Researcher: The surface this nanobody covers combines a hydrophobic patch with a nearby helix bearing aromatic and charged side chains. It belongs to a BrnT family toxin from Paracoccaceae.

Target: MTRLFTWDETKRLKTLEKHGLDFLDVISIFAADHLIIPARSDAEDRFAAIADWNGIMVAVFFTIRGDTTRIITARRARRHERNLYQTLYTRRDQENGIPH

Starting binder: EVQLVESGGGLVQPGGSLRLSCAASGFTLAVAEMSWVRQAPGKGLEWVAVIRGILDIIDYVDSVKGRFTISRDNAKKSLYLQMNSLRAEDTAVYYCARARFNPGRGHGPIDVRGQGTLVTVSS

A model of the two together, with the target as the first chain:
């Protein structure tokens, strides 16, 4: 199965300038540990992937369009997003179970 | 309203094949961590297979590796389990399940599952 990533190139360059995060690099989080949460959008279902990327906690915003993942923007994760990620990955064994 | 509905179970001879389907509604399947779990007669639930994330990262319990294939079609909102080379020990009720969160380490807490579909492998 092939999944393609797309984005607006102008937005990629602006995000790199503003946040130091290049879409070409940060999409690597989808192949490693990450948390996906819903994100607000008026027009479409939007999601945020929260992950540790090279020691930096990031939030990568995306939507699904068929077989394509469109990257919308990226930024450093906020405190509550970092806390949620850490809670899920550090407390998973205490909550881990198969329902009856 | 989140719903999962399994189908495709039945009676099959050892060495046979079945394909289970799970119709998913009320959430975006493409981003979810989805599993097949099963319950053999008189036993607890056993995790069988997981598919997670947008890159479809997959894992299986060792006893089914090479025989079972999990997949999903996000456009049809469907999850599948192709079961080949079936054995008597594969007899169970099979459930389609969504994990509460999607870190994708397997055995995650399940927040939704279907009613199950029975697979019987006669020896």
């Amino acid at each position: 199965m092939t999944r393609l990533f797309t984005w607006d190139e102008t937005k990629r360059l602006k995000t790199l300038e503003k946040h130091g995060l290049d879409f070409l690099d940060v999409i690597s989080i989808f192949a490693a540990d990450h948390l996906i949460i819903p994100a607000r959008s008026d027009a479409e279902d939007r999601f945020a992937a929260i992950a540790d990327w090279n020691g930096i906690m990031v939030a990568v915003f995306f939507t699904i369009r068929g077989d394509t993942t469109r990257i919308i923007t990226a930024r450093r994760a906020r405190r509550h997003e970092r806390n949620l990620y850490q809670t899920l990955y550090t407390r998973r064994d205490q909550e881990n179970g198969i329902p009856h | 309203e989140v719903q999962l509905v399994e189908s495709g179970g039945g009676l099959v001879q050892p060495g046979g094949s079945l394909r289970l389907s799970c119709a998913a509604s009320g959430f975006t399947l493409a981003v979810a961590e989805m599993s097949w779990v099963r319950q053999a007669p008189g036993k607890g639930l056993e995790w069988v297979a997981v598919i997670r994330g947008i890159l479809d990262i997959i894992d299986y319990v060792d006893s089914v590796k090479g025989r079972f294939t999990i997949s999903r079609d996000n456009a049809k909102k469907s999850l599948y389990l192709q079961m080949n080379s079936l054995r008597a020990e594969d007899t169970a009720v099979y459930y389609c399940a969504r994990a509460r969160f999607n870190p994708g380490r397997g055995h995650g807490p399940i927040d939704v599952r279907g009613q199950g579909t029975l697979v019987t492998v006669s020896s």

Modeller: All the structures and outcomes here come from computation, not experiment.

Researcher: Binder Asn102, in CDR3, rests against target Ile36. What does N102L do?

Modeller: It scores level with the start, which is kept. Leucine only grazes target Leu88, and the binder shifts, losing contacts with target Ile98 and Pro99.

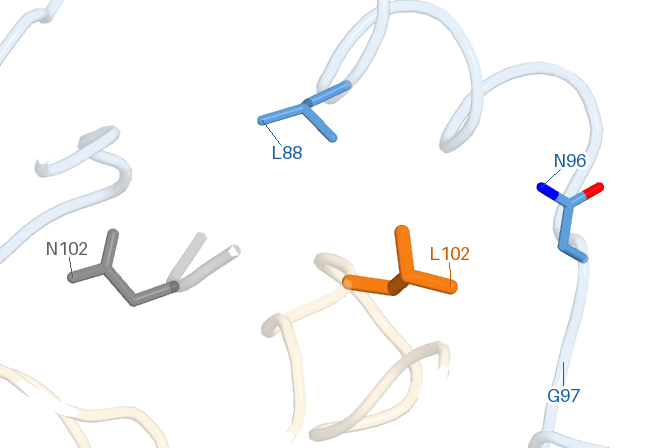
N102L with target Leu88, Asn96 and Gly97, the old binder overlaid on the new pose (old side chain gray, new orange, target blue). Dashes in these pictures mark polar contacts in a single prediction; the text goes by what most predictions agree on, which may be fewer bonds.

Researcher: And G106Q, where the CDR3 glycine has no steady contact?

Modeller: Predicted affinity hardly moves, so the start stays. Glutamine finds no steady partner either.

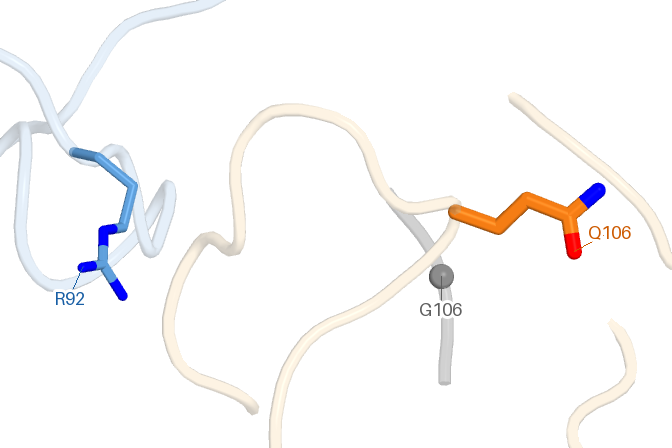
G106Q with target Arg92.

Researcher: The next trial pairs I57S and P103S. In CDR2, Ile57 brushes target Phe30; in CDR3, Pro103 makes a backbone hydrogen bond to target Tyr89.

Modeller: The pair scores far above the start and becomes the best design so far. Ser57 has no steady contact, and Ser103 just reaches target Ala32 and Asp33. These contacts don't explain the gain, and neither mutation can take sole credit.

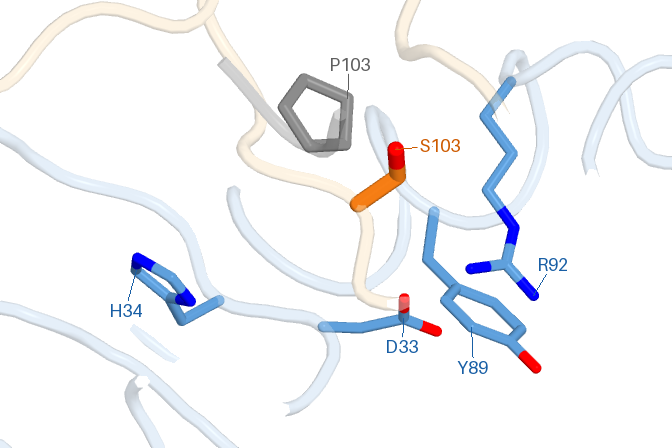
P103S with target Asp33, His34, Tyr89 and Arg92.

Researcher: What about L55V with S103P, restoring that proline? Leu55, in CDR2, lies against target Phe5, Phe30 and Ala31.

Modeller: Predicted affinity falls, so Leu55 and Ser103 stay. Valine keeps only Phe30, while proline meets target Arg92. Reduced hydrophobic contact may contribute, but the two effects aren't separated.

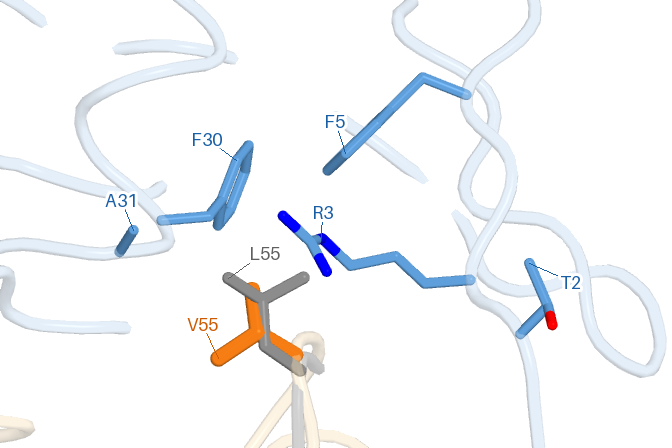
L55V with target Thr2, Arg3, Phe5, Phe30 and Ala31.

Researcher: And N102Q with R105Q? Binder Asn102 now lies against target His34, their backbones hydrogen-bonded, while binder Arg105 skims target Asp33.

Modeller: The calculation has no clear preference, and neither is adopted. Gln102 keeps the backbone bond and adds contact with target Ile36; Gln105 still skims Asp33.

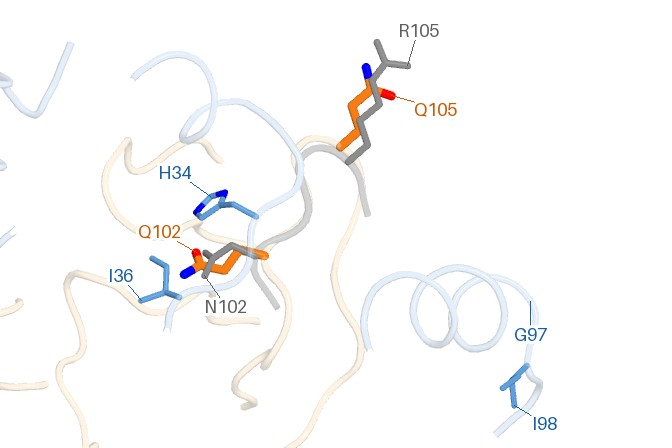
N102Q and R105Q with target His34, Ile36, Gly97 and Ile98.

Researcher: How does N102Y fare, replacing the same partner of target His34?

Modeller: It scores far below the best design so far. Tyrosine touches target Ile36 but loses the His34 backbone bond, perhaps because the ring cannot fit with the backbones paired.

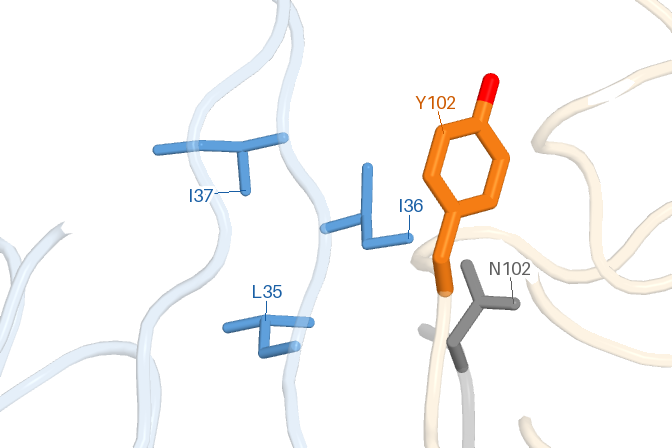
N102Y with target Leu35, Ile36 and Ile37, the old binder overlaid on the new pose.

Researcher: Then N102S with H107V? Besides the His34 partner, this changes a CDR3 histidine resting on target Asn96.

Modeller: The pair underperforms in silico and is dropped. The binder shifts, with Ser102 pairing its backbone with target Ile36 and Val107 meeting target Ile98. Binder Phe101 leaves target Asp33 and His34, a possible cost that either mutation could cause.

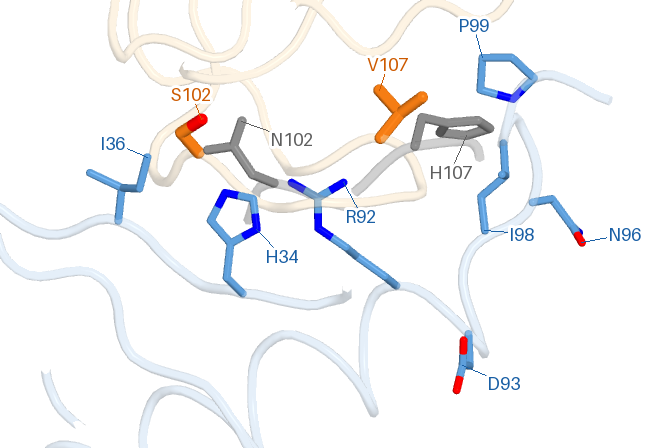
N102S and H107V with target His34, Ile36, Asn96 and Ile98.

Researcher: Arg52, in CDR2, has no steady partner. What comes of R52Y?

Modeller: Predicted affinity is about the same, and arginine stays. The binder repositions, trading some contacts for others, but tyrosine also remains unengaged.

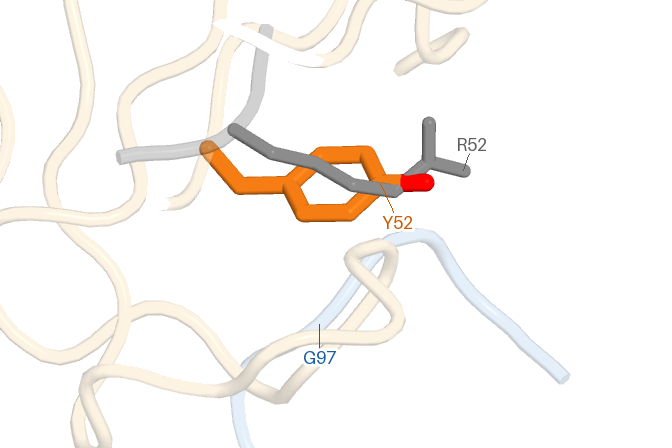
R52Y with target Gly97.

Researcher: What of G104A? This CDR3 glycine makes a backbone hydrogen bond to target Asp33.

Modeller: Predicted affinity rises, and the mutation is carried forward. Alanine keeps that bond and settles against target Ala32, while binder Asn102 gains a hydrogen bond to target His34. The methyl group probably fills a small space and steadies the loop.

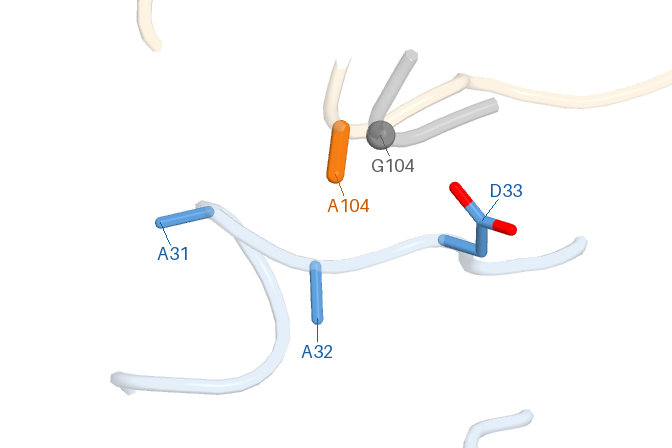
G104A with target Ala31, Ala32 and Asp33.

Researcher: Gly108, further along CDR3, has no steady contact. How about G108E?

Modeller: The calculation strongly disfavors it. Glutamate forms a salt bridge with target Arg91, but the binder moves, its Val31 leaving target Ile36 and its Leu55 leaving target Phe5. The charge pair apparently cannot repay the disruption.

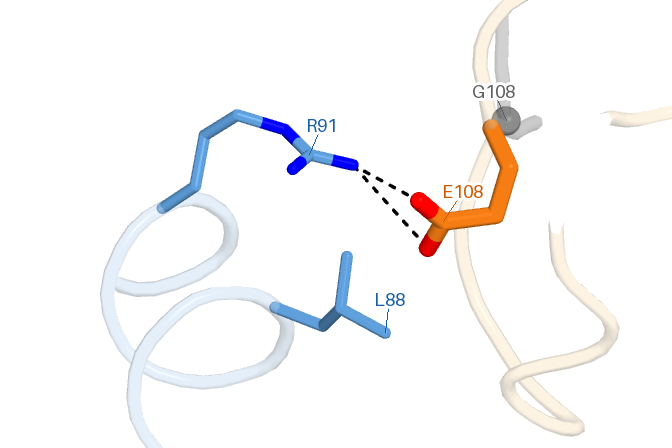
G108E with target Leu88 and Arg91, the old binder overlaid on the new pose.

Researcher: And G108L, at that same unengaged glycine?

Modeller: Predicted affinity falls steeply, so glycine stays. Leucine reaches target Arg92, but the binder shifts and loses hydrogen bonds to target His34 and Asp33. Since charged and hydrophobic replacements both suffer, the loop may need glycine's size or flexibility.

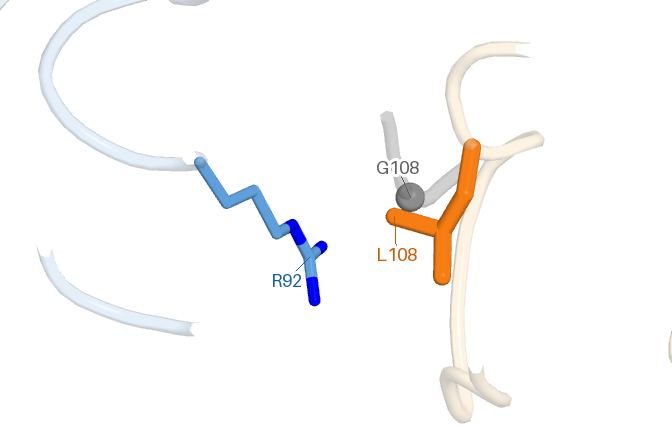
G108L with target Arg92.

Researcher: Binder Leu55 covers target Phe5, Phe30 and Ala31. What does L55I change?

Modeller: It scores alongside the best design so far and isn't kept. Isoleucine loses Phe5, but binder Ile54 picks up target Ile36 and Thr69, which may compensate.

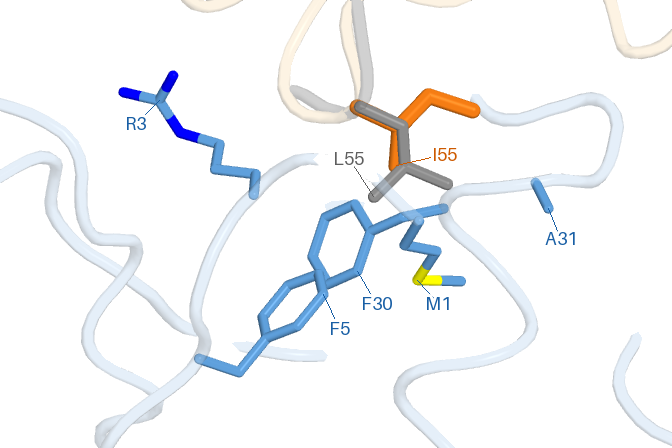
L55I with target Met1, Arg3, Phe5, Phe30 and Ala31.

Researcher: In CDR1, Val31 sits among target Ile36, Phe47, Phe62 and Ile64. What about V31L?

Modeller: That is expected to reduce affinity, so valine remains. Leucine touches the same residues, but binder Thr28 loses target Phe47. The longer side chain may nudge CDR1 outward.

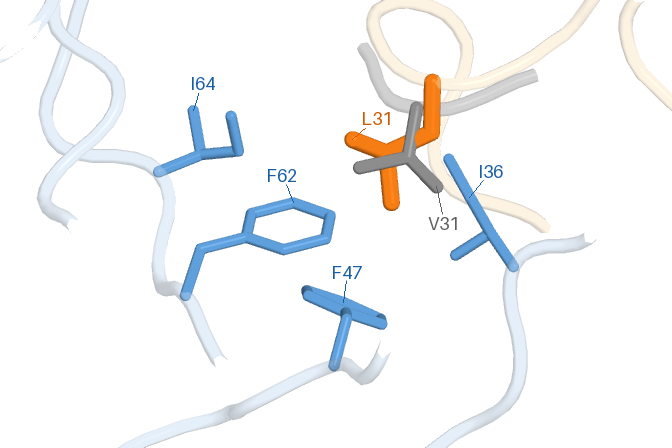
V31L with target Ile36, Phe47, Phe62 and Ile64.

Researcher: Its neighbor, binder Ala32, has no steady contact. How does A32Y do?

Modeller: It outperforms the best design so far in silico and takes its place. Tyrosine lies against target Ile36, and binder Arg100 gains a backbone-to-backbone hydrogen bond with that residue. Binder Phe101 and Pro109 also gain contact with target Tyr85 and Leu88, respectively. The ring plausibly extends the hydrophobic interface and helps seat CDR3.

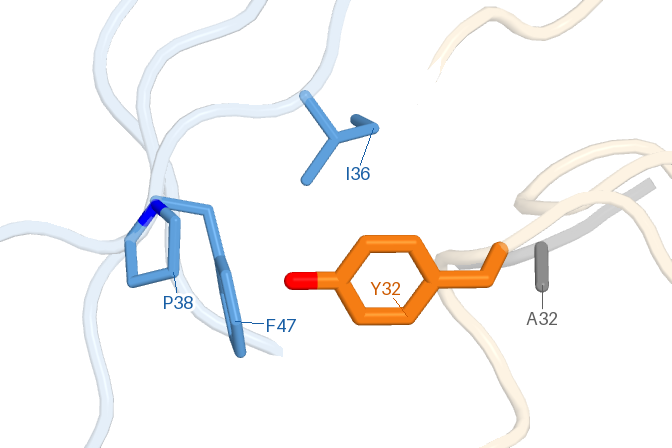
A32Y with target Ile36, Pro38 and Phe47.

Researcher: And A30S, at a CDR1 alanine currently without a steady partner?

Modeller: Expected affinity is essentially unchanged, and alanine stays. Serine brushes target Arg3 and Ile64, probably too lightly to matter.

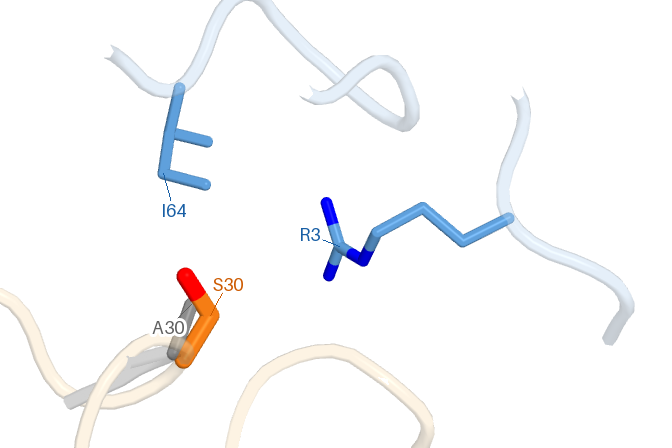
A30S with target Arg3 and Ile64.

Researcher: Thr28, also in CDR1, leans on target Phe47. What happens with T28R?

Modeller: It underperforms by a wide margin in silico and is dropped. Arginine makes a salt bridge with target Asp45, but the binder shifts: its Val31 loses target Phe62 and Ile64, and its Tyr32 loses target Ile36. That packing seems worth more than the charge pair.

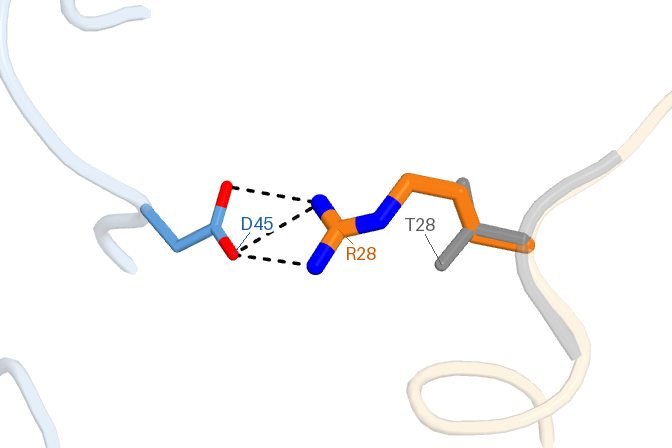
T28R with target Asp45, the old binder overlaid on the new pose.

Researcher: What about F101K? This CDR3 phenylalanine touches target Asp33, His34, Leu35, Tyr85, Leu88 and Tyr89.

Modeller: Predicted affinity falls sharply, so phenylalanine stays. Lysine retains only Tyr89. A flexible, charged chain is probably a poor substitute for a ring wedged between the target's strand and helix.

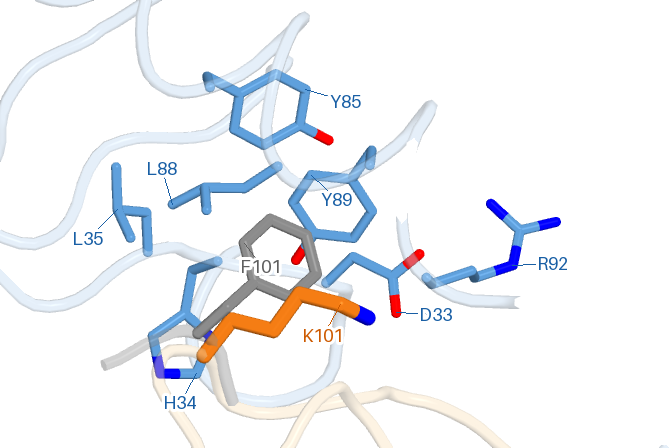
F101K with target Asp33, His34, Leu35, Tyr85, Leu88, Tyr89 and Arg92.

Researcher: Binder Gly106 now grazes target Asn96. How does G106N compare?

Modeller: It scores about the same and isn't adopted. Asparagine rests against target Arg92 without evident benefit.

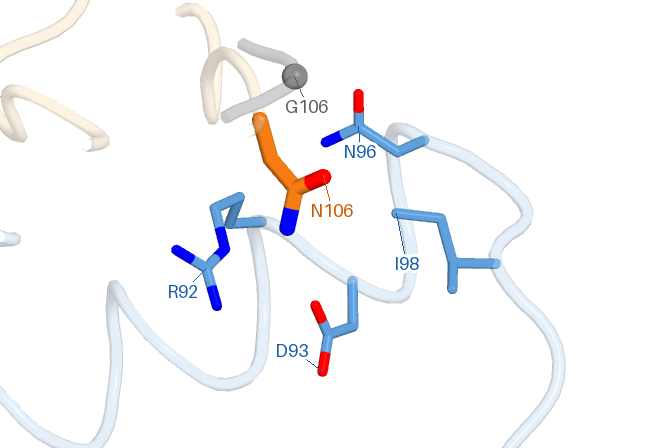
G106N with target Arg92, Asp93, Asn96 and Ile98.

Researcher: Which design ranks highest overall?

Modeller: The one carrying A32Y, I57S, P103S and G104A, which scores far above the start and has a confidently predicted interface.

Its sequence: EVQLVESGGGLVQPGGSLRLSCAASGFTLAVYEMSWVRQAPGKGLEWVAVIRGILDSIDYVDSVKGRFTISRDNAKKSLYLQMNSLRAEDTAVYYCARARFNSARGHGPIDVRGQGTLVTVSS

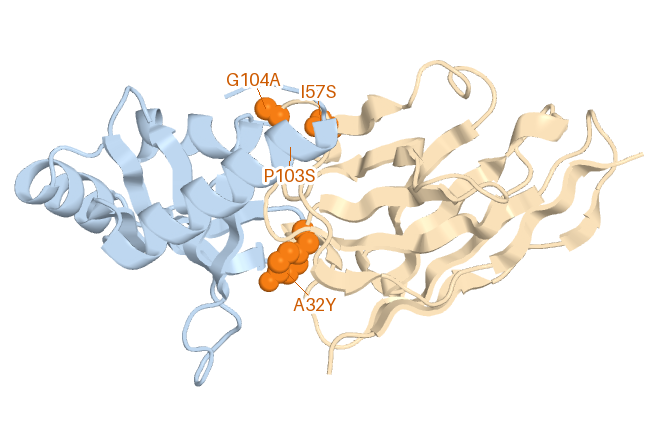
The final complex, target pale blue and binder pale orange, with the A32Y, I57S, P103S and G104A side chains as orange spheres.

Researcher: So what does this target want from a binder?

Modeller: The predictions favor closely fitted hydrophobic side chains in CDR1 and CDR2. Binder Val31, preferred over leucine, meets target Phe47, Phe62 and Ile64. Beside it, binder Thr28 touches target Phe47, and the aromatic Tyr32 covers target Ile36. Binder Ile54 and Leu55 cover target Phe5 and Phe30, with isoleucine tolerated at 55.

In CDR3, they favor the Phe101 ring between strand and helix, flanked by Arg100 and Asn102, whose backbones pair with target Ile36 and His34. Glutamine also appears acceptable at 102. Small residues follow: in the final model, Ser103 hydrogen-bonds to target Arg92, and Ala104 fits against target Ala32. Binder His107 and Pro109 lie along the helix, with glycine preferred between them.

They disfavor tyrosine at binder position 102, lysine at 101, and long side chains at 28 or 108, even when these form salt bridges. The mutations tried at binder positions 30, 52 and 106 make little predicted difference.